A largely helical protein surface poses a mixed chemical problem: a binder must cover its nonpolar side chains while accommodating the charges around them. Here the surface belonged to competence protein ComFB from Eubacteriales, and the binder was a nanobody.

Target sequence: MSIKVKNVVEDIVMEVFNEVHPDLDCCTCEQCCSDIVAYALNQMRPKYVSTEKGALFSKTTAAFDSSYKMEVIKVIAEGARVVKENPRH

Starting nanobody: QVQLQESGGGLVQPGGSLRLSCAASGRTISDDFVSWFRQAPGKEREFVAVARFSGRLRFYADSVQGRFTVSRDDAKNTVYLQMNSLKPEDTAVYYCAIDRRPRPGPGFDYWGQGTQVTVSA

In silico complex, binder last:
Amino acid sequence: MSIKVKNVVEDIVMEVFNEVHPDLDCCTCEQCCSDIVAYALNQMRPKYVSTEKGALFSKTTAAFDSSYKMEVIKVIAEGARVVKENPRH
Amino acid sequence: QVQLQESGGGLVQPGGSLRLSCAASGRTISDDFVSWFRQAPGKEREFVAVARFSGRLRFYADSVQGRFTVSRDDAKNTVYLQMNSLKPEDTAVYYCAIDRRPRPGPGFDYWGQGTQVTVSA
């Protein structure tokens, strides 16, 4: 039996992170970027879907919702600050 | 404690420009998220712009992208919203807000009292 679900917030946060990453004041190594994304994901409510259509709908809705995108940007930027103050390397 | 006061609103013709100011007291704006919101009569408060001035992070609502710019004067502890190519749809009370410890959601820790912007012929 293969149960497949996906938290679409992971894709949304990753897309927003890639968009705003050049404007963040933080280390650009893979570990620091991963720590930032992990921080942001832990601040967000998950949104699980089980179909490709559901995933596409959720991501498209988020892309056109400026208030939601602002919220994602805020947690990503806070993650960048936290990681900068507590680097793993 | 922290207080925000907006100013610079007024009556302007379509196509005109205004610069709003948000003066902060009780706290130096350094690593905060500073946002502008607006509310037209009978409508919900709408996101306009957000910035974090410790870096280059700026984000604008689609309806104002390319027309509005957020900036800061470090010496005066003041944030500005430059509004160009104003339209009647931009008519609203404009608020600035600060978030010290951002969390998911539309909430901000501190809000100003608002300044009226009216765009009409």
């Amino acid at each position: 039996m293969s149960i497949k679900v996906k938290n679409v917030v992971e894709d949304i946060v990753m897309e927003v992170f890639n968009e705003v990453h050049p404007d963040l004041d933080c280390c650009t190594c893979e570990q620091c970027c991963s720590d930032i994304v992990a921080y942001a994901l832990n601040q967000m409510r998950p949104k699980y879907v089980s179909t490709e259509k559901g995933a596409l709908f959720s991501k498209t809705t988020a892309a056109f919702d400026s208030s939601y995108k602002m919220e994602v940007i805020k947690v990503i930027a806070e993650g960048a600050r936290v990681v900068k103050e507590n680097p793993r390397h | 404690q922290v207080q925000l006061q907006e100013s610079g609103g007024g009556l302007v013709q379509p196509g005109g420009s205004l610069r709003l100011s948000c003066a902060a007291s009780g706290r130096t704006i350094s690593d905060d998220f500073v946002s502008w919101f607006r509310q037209a009569p009978g409508k919900e408060r709408e996101f306009v712009a957000v910035a974090r001035f410790s870096g280059r992070l700026r984000f604008y609502a689609d309806s104002v992208q390319g027309r509005f710019t957020v900036s800061r004067d470090d010496a005066k502890n003041t944030v500005y919203l430059q509004m160009n190519s104003l339209k009647p749809e931009d008519t609203a009370v404009y608020y600035c807000a600060i978030d010290r410890r951002p969390r998911p959601g539309p909430g901000f820790d501190y809000w100003g009292q608002g300044t009226q912007v009216t765009v009409s012929a």

All structures and changes in binding were computed, and none was measured. Numbering runs sequentially along each chain, without an antibody scheme, and residues are the nanobody's unless assigned to the target.

## Round 1: Neighbours in CDR2

R56G removed a salt bridge to target D23 and a hydrogen bond to target P22, while L57I reshaped a contact with target V20 and I73. Grafting both onto the starting design greatly loosened its predicted grip. No reliable pose emerged, possibly because nothing replaced the arginine's bonds.

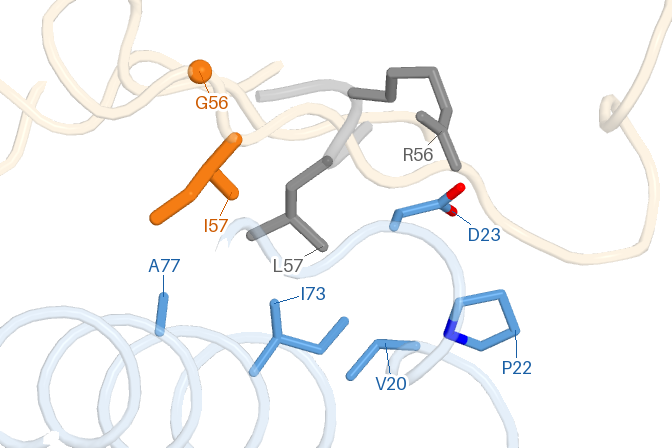
L57I and R56G near target V20, P22, D23 and I73, with old side chains gray, new ones orange and target residues blue. Each close-up shows one of several predicted models, with close polar atoms joined by dashes; the description keeps to bonds found in a majority of the models.

## Round 2: CDR1 and CDR3

F33T replaced a ring lying against target K74 and A77. R103N changed a marginal contact, and P104M a proline touching target Q43 and V75. Modelled against the target, the variant showed a large loss in affinity. It could not be placed confidently, leaving the cause open.

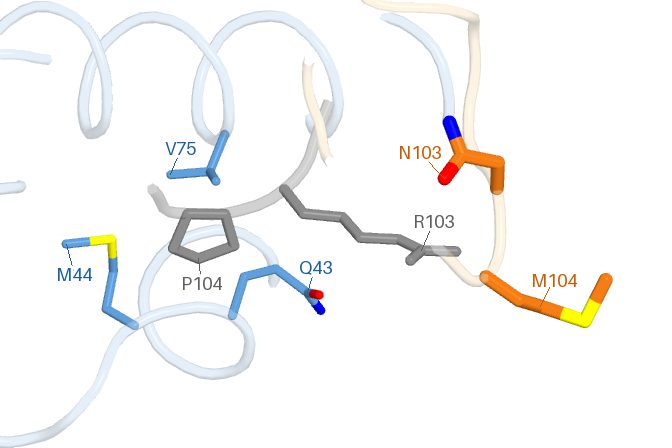
P104M and R103N laid onto the earlier pose, beside target Q43, M44 and V75.

## Round 3: Two phenylalanines

F59Y added a hydroxyl to a ring touching target S66, K69, M70 and I73, and F108Q replaced one against target M70 and K74. Once both were made, the predicted interaction was undermined. The pose became uncertain, perhaps because polar groups suited the target's methionine poorly.

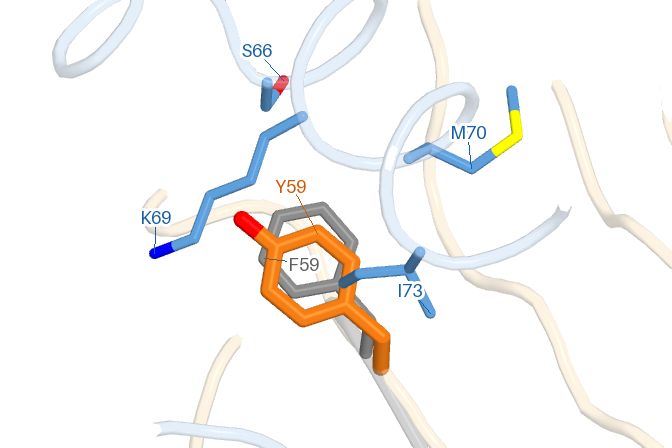
F59Y beside target S66, K69, M70 and I73.

## Round 4: Two arginines

R56Q neutralized the partner of target D23, while R103K kept a charge that grazed target K74 and V75. Adding the pair loosened the computed grip and gave no dependable pose. The missing salt bridge was a plausible cause. The starting sequence remained the working design.

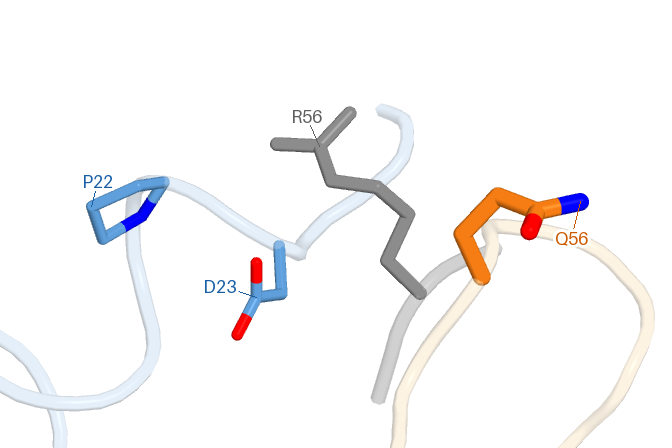
R56Q beside target P22 and D23.

## Round 5: Three CDR2 positions

R52M replaced an arginine that paired with target E78 but lay near the like charge of target R81. G55V filled a position without steady contacts, and R56G removed the bridge to target D23. This variant showed a predicted gain in affinity and became the working design.

M52 packed against target A77 and R81, and V55 against target A80 and R81. The backbones of V55 and G56 hydrogen-bonded to target D25, and that of S54 to target K84. Reduced repulsion, new packing and backbone bonds together probably outweighed the lost salt bridges.

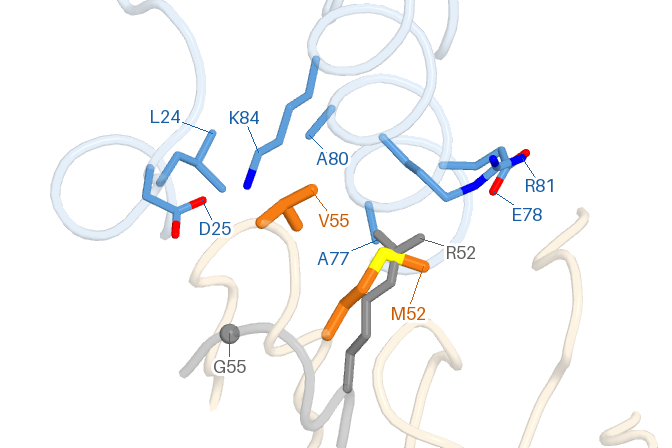
R52M and G55V among target D25, A77, E78, A80 and R81.

## Round 6: Two asparagines

F53N and R103N changed residues that only brushed the target, at D25 and at K74 and V75 respectively. With both made, the modelled interaction was severely undermined. No trustworthy pose remained, and such light contacts did not explain the loss.

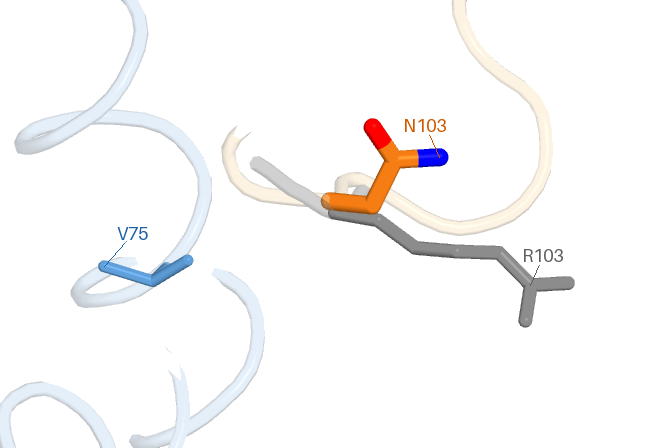
R103N beside target V75.

## Round 7: An isomer and a charge reversal

L57I altered a leucine touching target V20, L24, I73 and A77, while R100E reversed a charge with no steady partner. Grafting them onto the working design improved its predicted grip, and both were kept.

I57 lay against target L24, I76 and A77. The backbones of E100, R103 and G105 bonded to target R81, K74 and E71 respectively. A less positive CDR3 may have approached this basic stretch more easily. Both substitutions rejected in round 1 had now been accepted in different company.

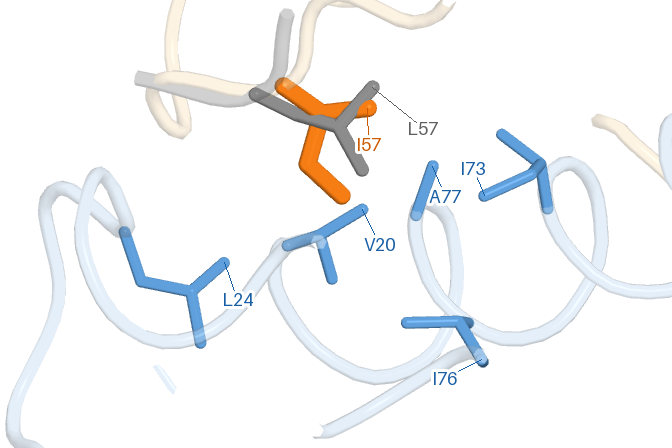
L57I among target V20, L24, I73, I76 and A77.

## Round 8: Redistributing rings

S54W enlarged a residue bonded through its backbone to target K84. F59A removed a ring from target E19, K69 and I73, and P106H changed a glancing contact. The variant showed essentially no change in computed affinity and was set aside. W54 packed against target R81, K84 and E85, and the H106 backbone bonded to target K74, perhaps offsetting the reduced reach of A59.

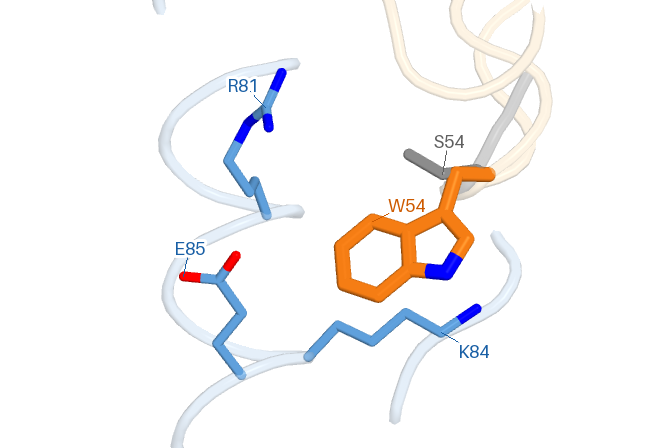
S54W beside target R81, K84 and E85.

## Round 9: Aromatics in CDR2

M52Y and V55F put rings where aliphatic chains covered target A77, A80 and R81. Once they were in place, the predicted interaction was weakened. F55 reached target K84, but Y52 missed target R81 and S54 lost its backbone bond, suggesting that the bulk displaced the loop.

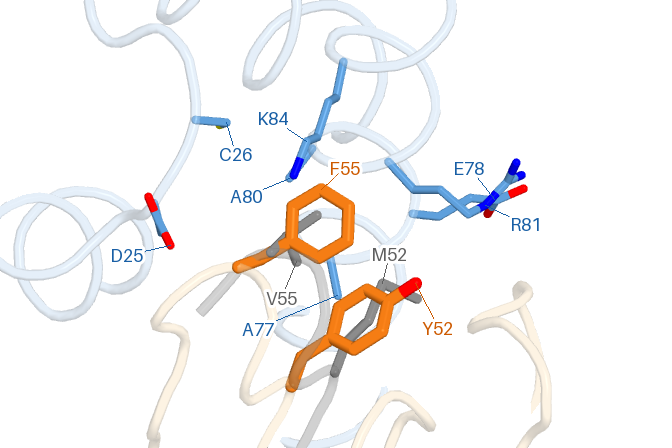
V55F and M52Y near target D25, A77, A80, R81 and K84.

## Round 10: One longer, one shorter

V55I extended the valine on target A80 and R81, and R103S shortened a residue whose backbone bonded to target K74. Introducing both loosened the modelled grip. The backbone bonds survived and I55 also touched target A77, so the contacts offered no explanation.

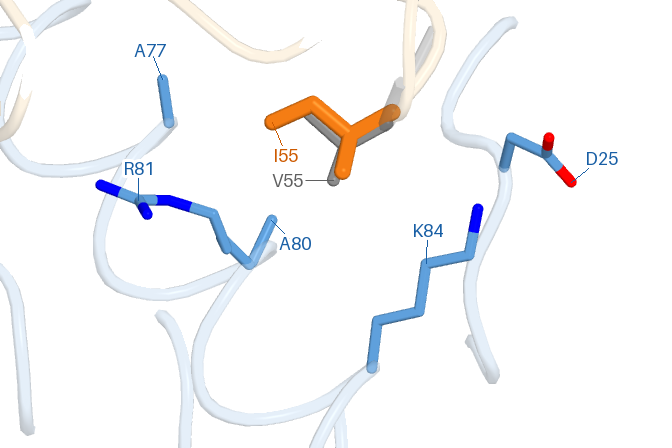
V55I near target D25, A77, A80 and R81.

## Round 11: Smaller CDR2 side chains

I57V trimmed the residue on target L24, I76 and A77, while F59N replaced the ring on target E19, K69 and I73. Predicted affinity was about the same, and neither was kept. V57 retained only target A77, but N59 hydrogen-bonded to target E19, which may have compensated.

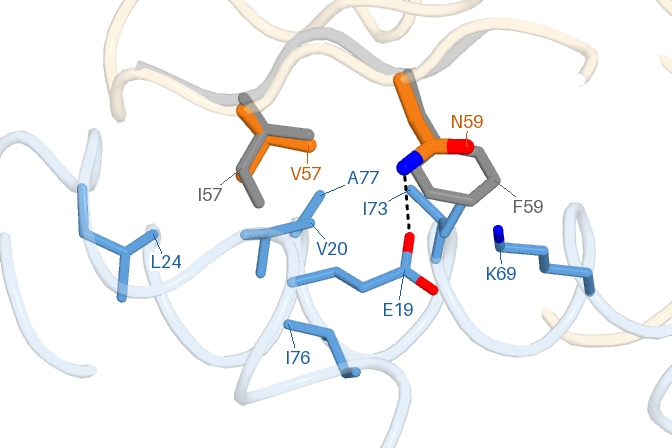
I57V and F59N among target E19, L24, I73, I76 and A77.

## Round 12: Two rings replaced

F33L changed the ring against target I73, K74 and A77, and P104A the proline against target Q43 and V75. Once both were made, the predicted interaction was strengthened, and they entered the working design.

L33 touched only target K74, and A104 made little contact. However, framework F37 now met target M70, and V50 met target M70 and I73. The smaller residues may have let this face settle closer, although similar M70 contacts had appeared in round 9 without a net benefit.

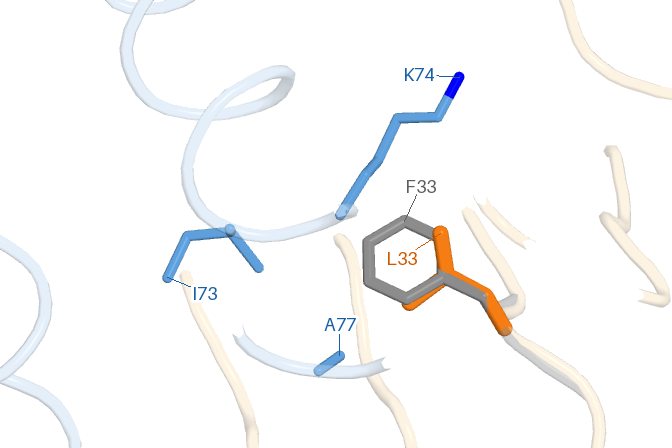
F33L beside target I73, K74 and A77.

## Round 13: Two backbone partners

S54N and R103M altered residues whose backbones bonded to target K84 and K74 respectively. Grafting them on greatly loosened the computed grip. N54 kept its bond. M103 exchanged its own for packing against target Q43, V75 and E78, and E100 lost its bond to target R81, suggesting an unfavorable shift of CDR3.

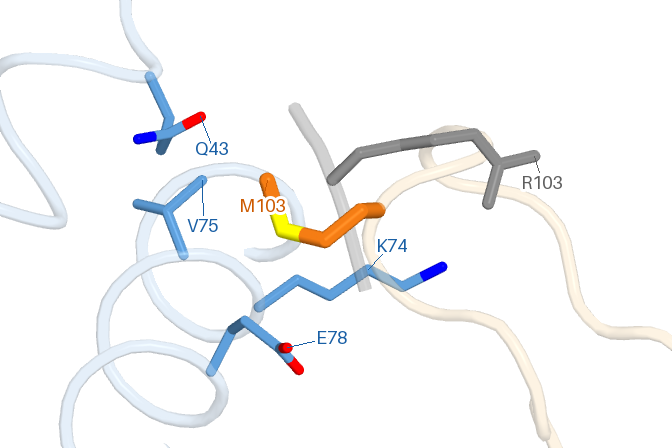
R103M among target Q43, K74, V75 and E78.

## Round 14: Bulk and branching

M52W enlarged the residue on target A77 and R81. P102T replaced a proline on target K74 and E78, and A104V changed a marginal contact. The variant showed a large predicted loss in affinity, with no credible pose. Crowding at position 52 would fit round 9, but a more flexible CDR3 could also have contributed.

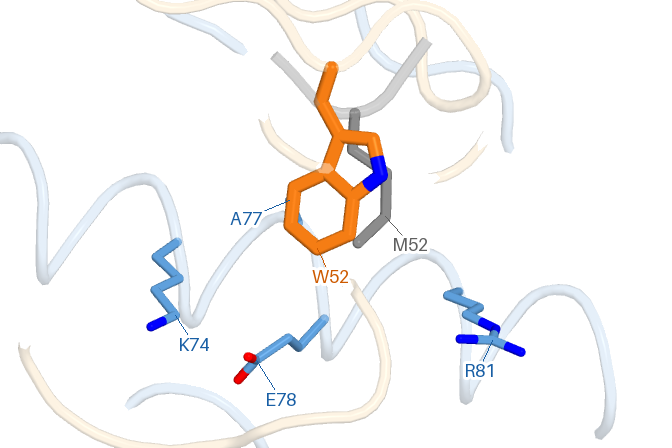
M52W near target K74, A77, E78 and R81.

## Round 15: Acids in CDR3

S54A changed the serine at target K84, G105E a glycine bonded to target E71 and K74, and P106D a proline skimming that same pair. With all three made, the modelled interaction was undermined. E105 formed a salt bridge with target R45 but lost the backbone bond to target K74, which may have depended on glycine's conformational freedom.

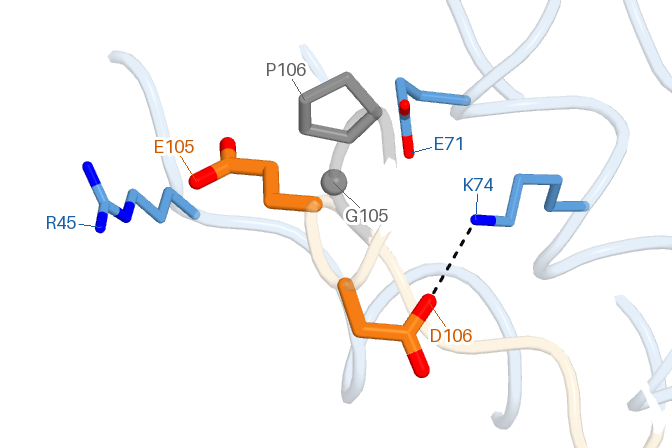
G105E and P106D near target R45, E71 and K74.

## Round 16: Two tyrosines

G56Y and R58Y replaced residues lightly touching the target, at D23 to D25 and at V20 respectively. Adding them sharply loosened the predicted grip. Y56 lay against target D25 and Y58 found no steady partner, while V50 and I57 lost some packing. The rings may have pushed CDR2 out of position.

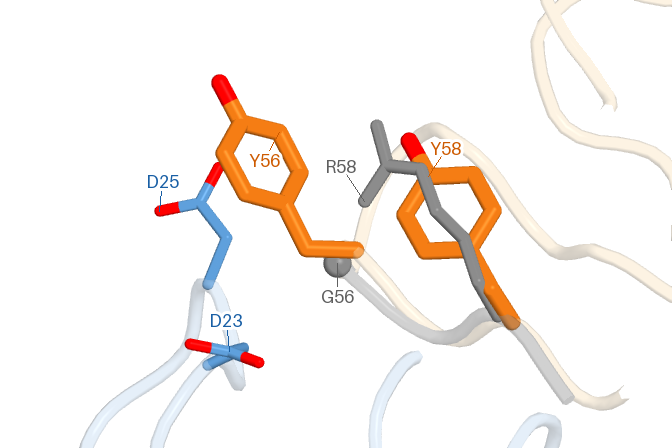
G56Y and R58Y with target D23 and D25.

## Round 17: A glycine and a proline

G56N added a side chain near target D23, and P102L replaced the proline on target K74 and E78. The variant showed a loss in computed affinity. N56 hydrogen-bonded to the backbone of target D23, while L102 touched target E78 and R81 but left K74. Either substitution could have disturbed a loop's shape.

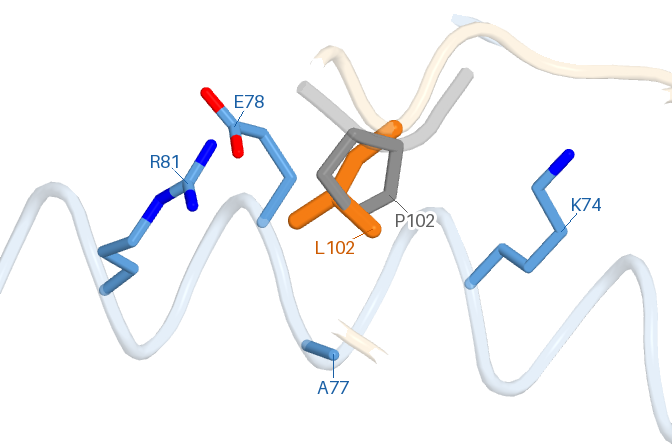
P102L among target K74, A77, E78 and R81.

## Round 18: Two amides

S54N, at the backbone contact with target K84, accompanied R101Q, at an arginine grazing target E78 and R81. Once both were made, the predicted interaction was roughly preserved, and neither was adopted. N54 kept its bond and Q101 remained peripheral. This pointed to R103M as the likelier cause of the loss in round 13.

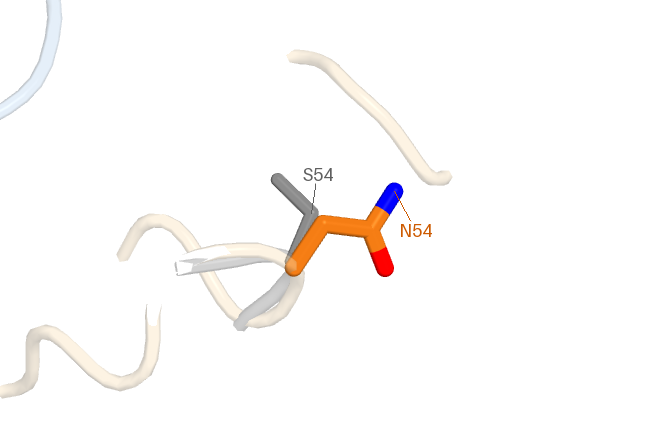
S54N, with no target residue close enough to be drawn.

## Round 19: The helix end

D31E and S54L changed residues whose backbones bonded to target R81 and K84 respectively. Grafting them on left the predicted grip about unchanged, so the working design stood. L54 kept its bond and added packing, whereas E31 lost its bond and approached the like charge of target E85. These effects may have cancelled.

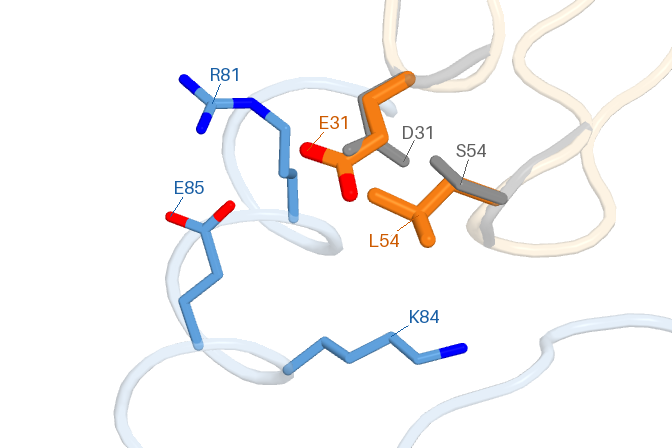
S54L and D31E near target R81, K84 and E85.

## What the target wants

The best design came from round 12 and was predicted to bind far better than the start. It carried F33L, R52M, G55V, R56G, L57I, R100E and P104A.

Final nanobody: QVQLQESGGGLVQPGGSLRLSCAASGRTISDDLVSWFRQAPGKEREFVAVAMFSVGIRFYADSVQGRFTVSRDDAKNTVYLQMNSLKPEDTAVYYCAIDERPRAGPGFDYWGQGTQVTVSA

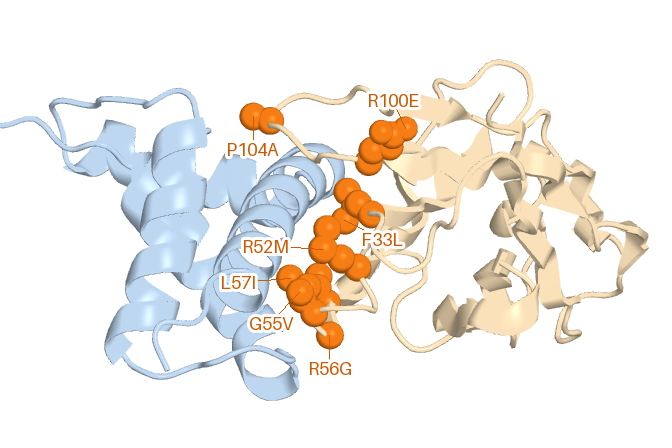
The final complex, with the target pale blue, the binder pale orange and side chains that differ from the start as orange spheres.

The predictions favored nonpolar cover for target M70 and I73, supplied by F37, F47, V50, F59 and F108. Medium aliphatic side chains at 52, 55 and 57 suited the surface around target L24, A77, A80 and R81. Target K74 was held by a salt bridge from D99, packing from L33, P102 and F108, and backbone bonds from R103, G105 and G107. Other backbone bonds secured target D25, R81 and K84, with position 54 keeping its bond through every side chain tried.

The predictions disfavored variants with aromatics at 52, 55 or 56, and those replacing G56, P102, R103 or G105. Because substitutions always came in groups, these preferences remain inferences. Overall, the models favored compact packing and preserved backbone hydrogen bonds over added bulk or extra salt bridges.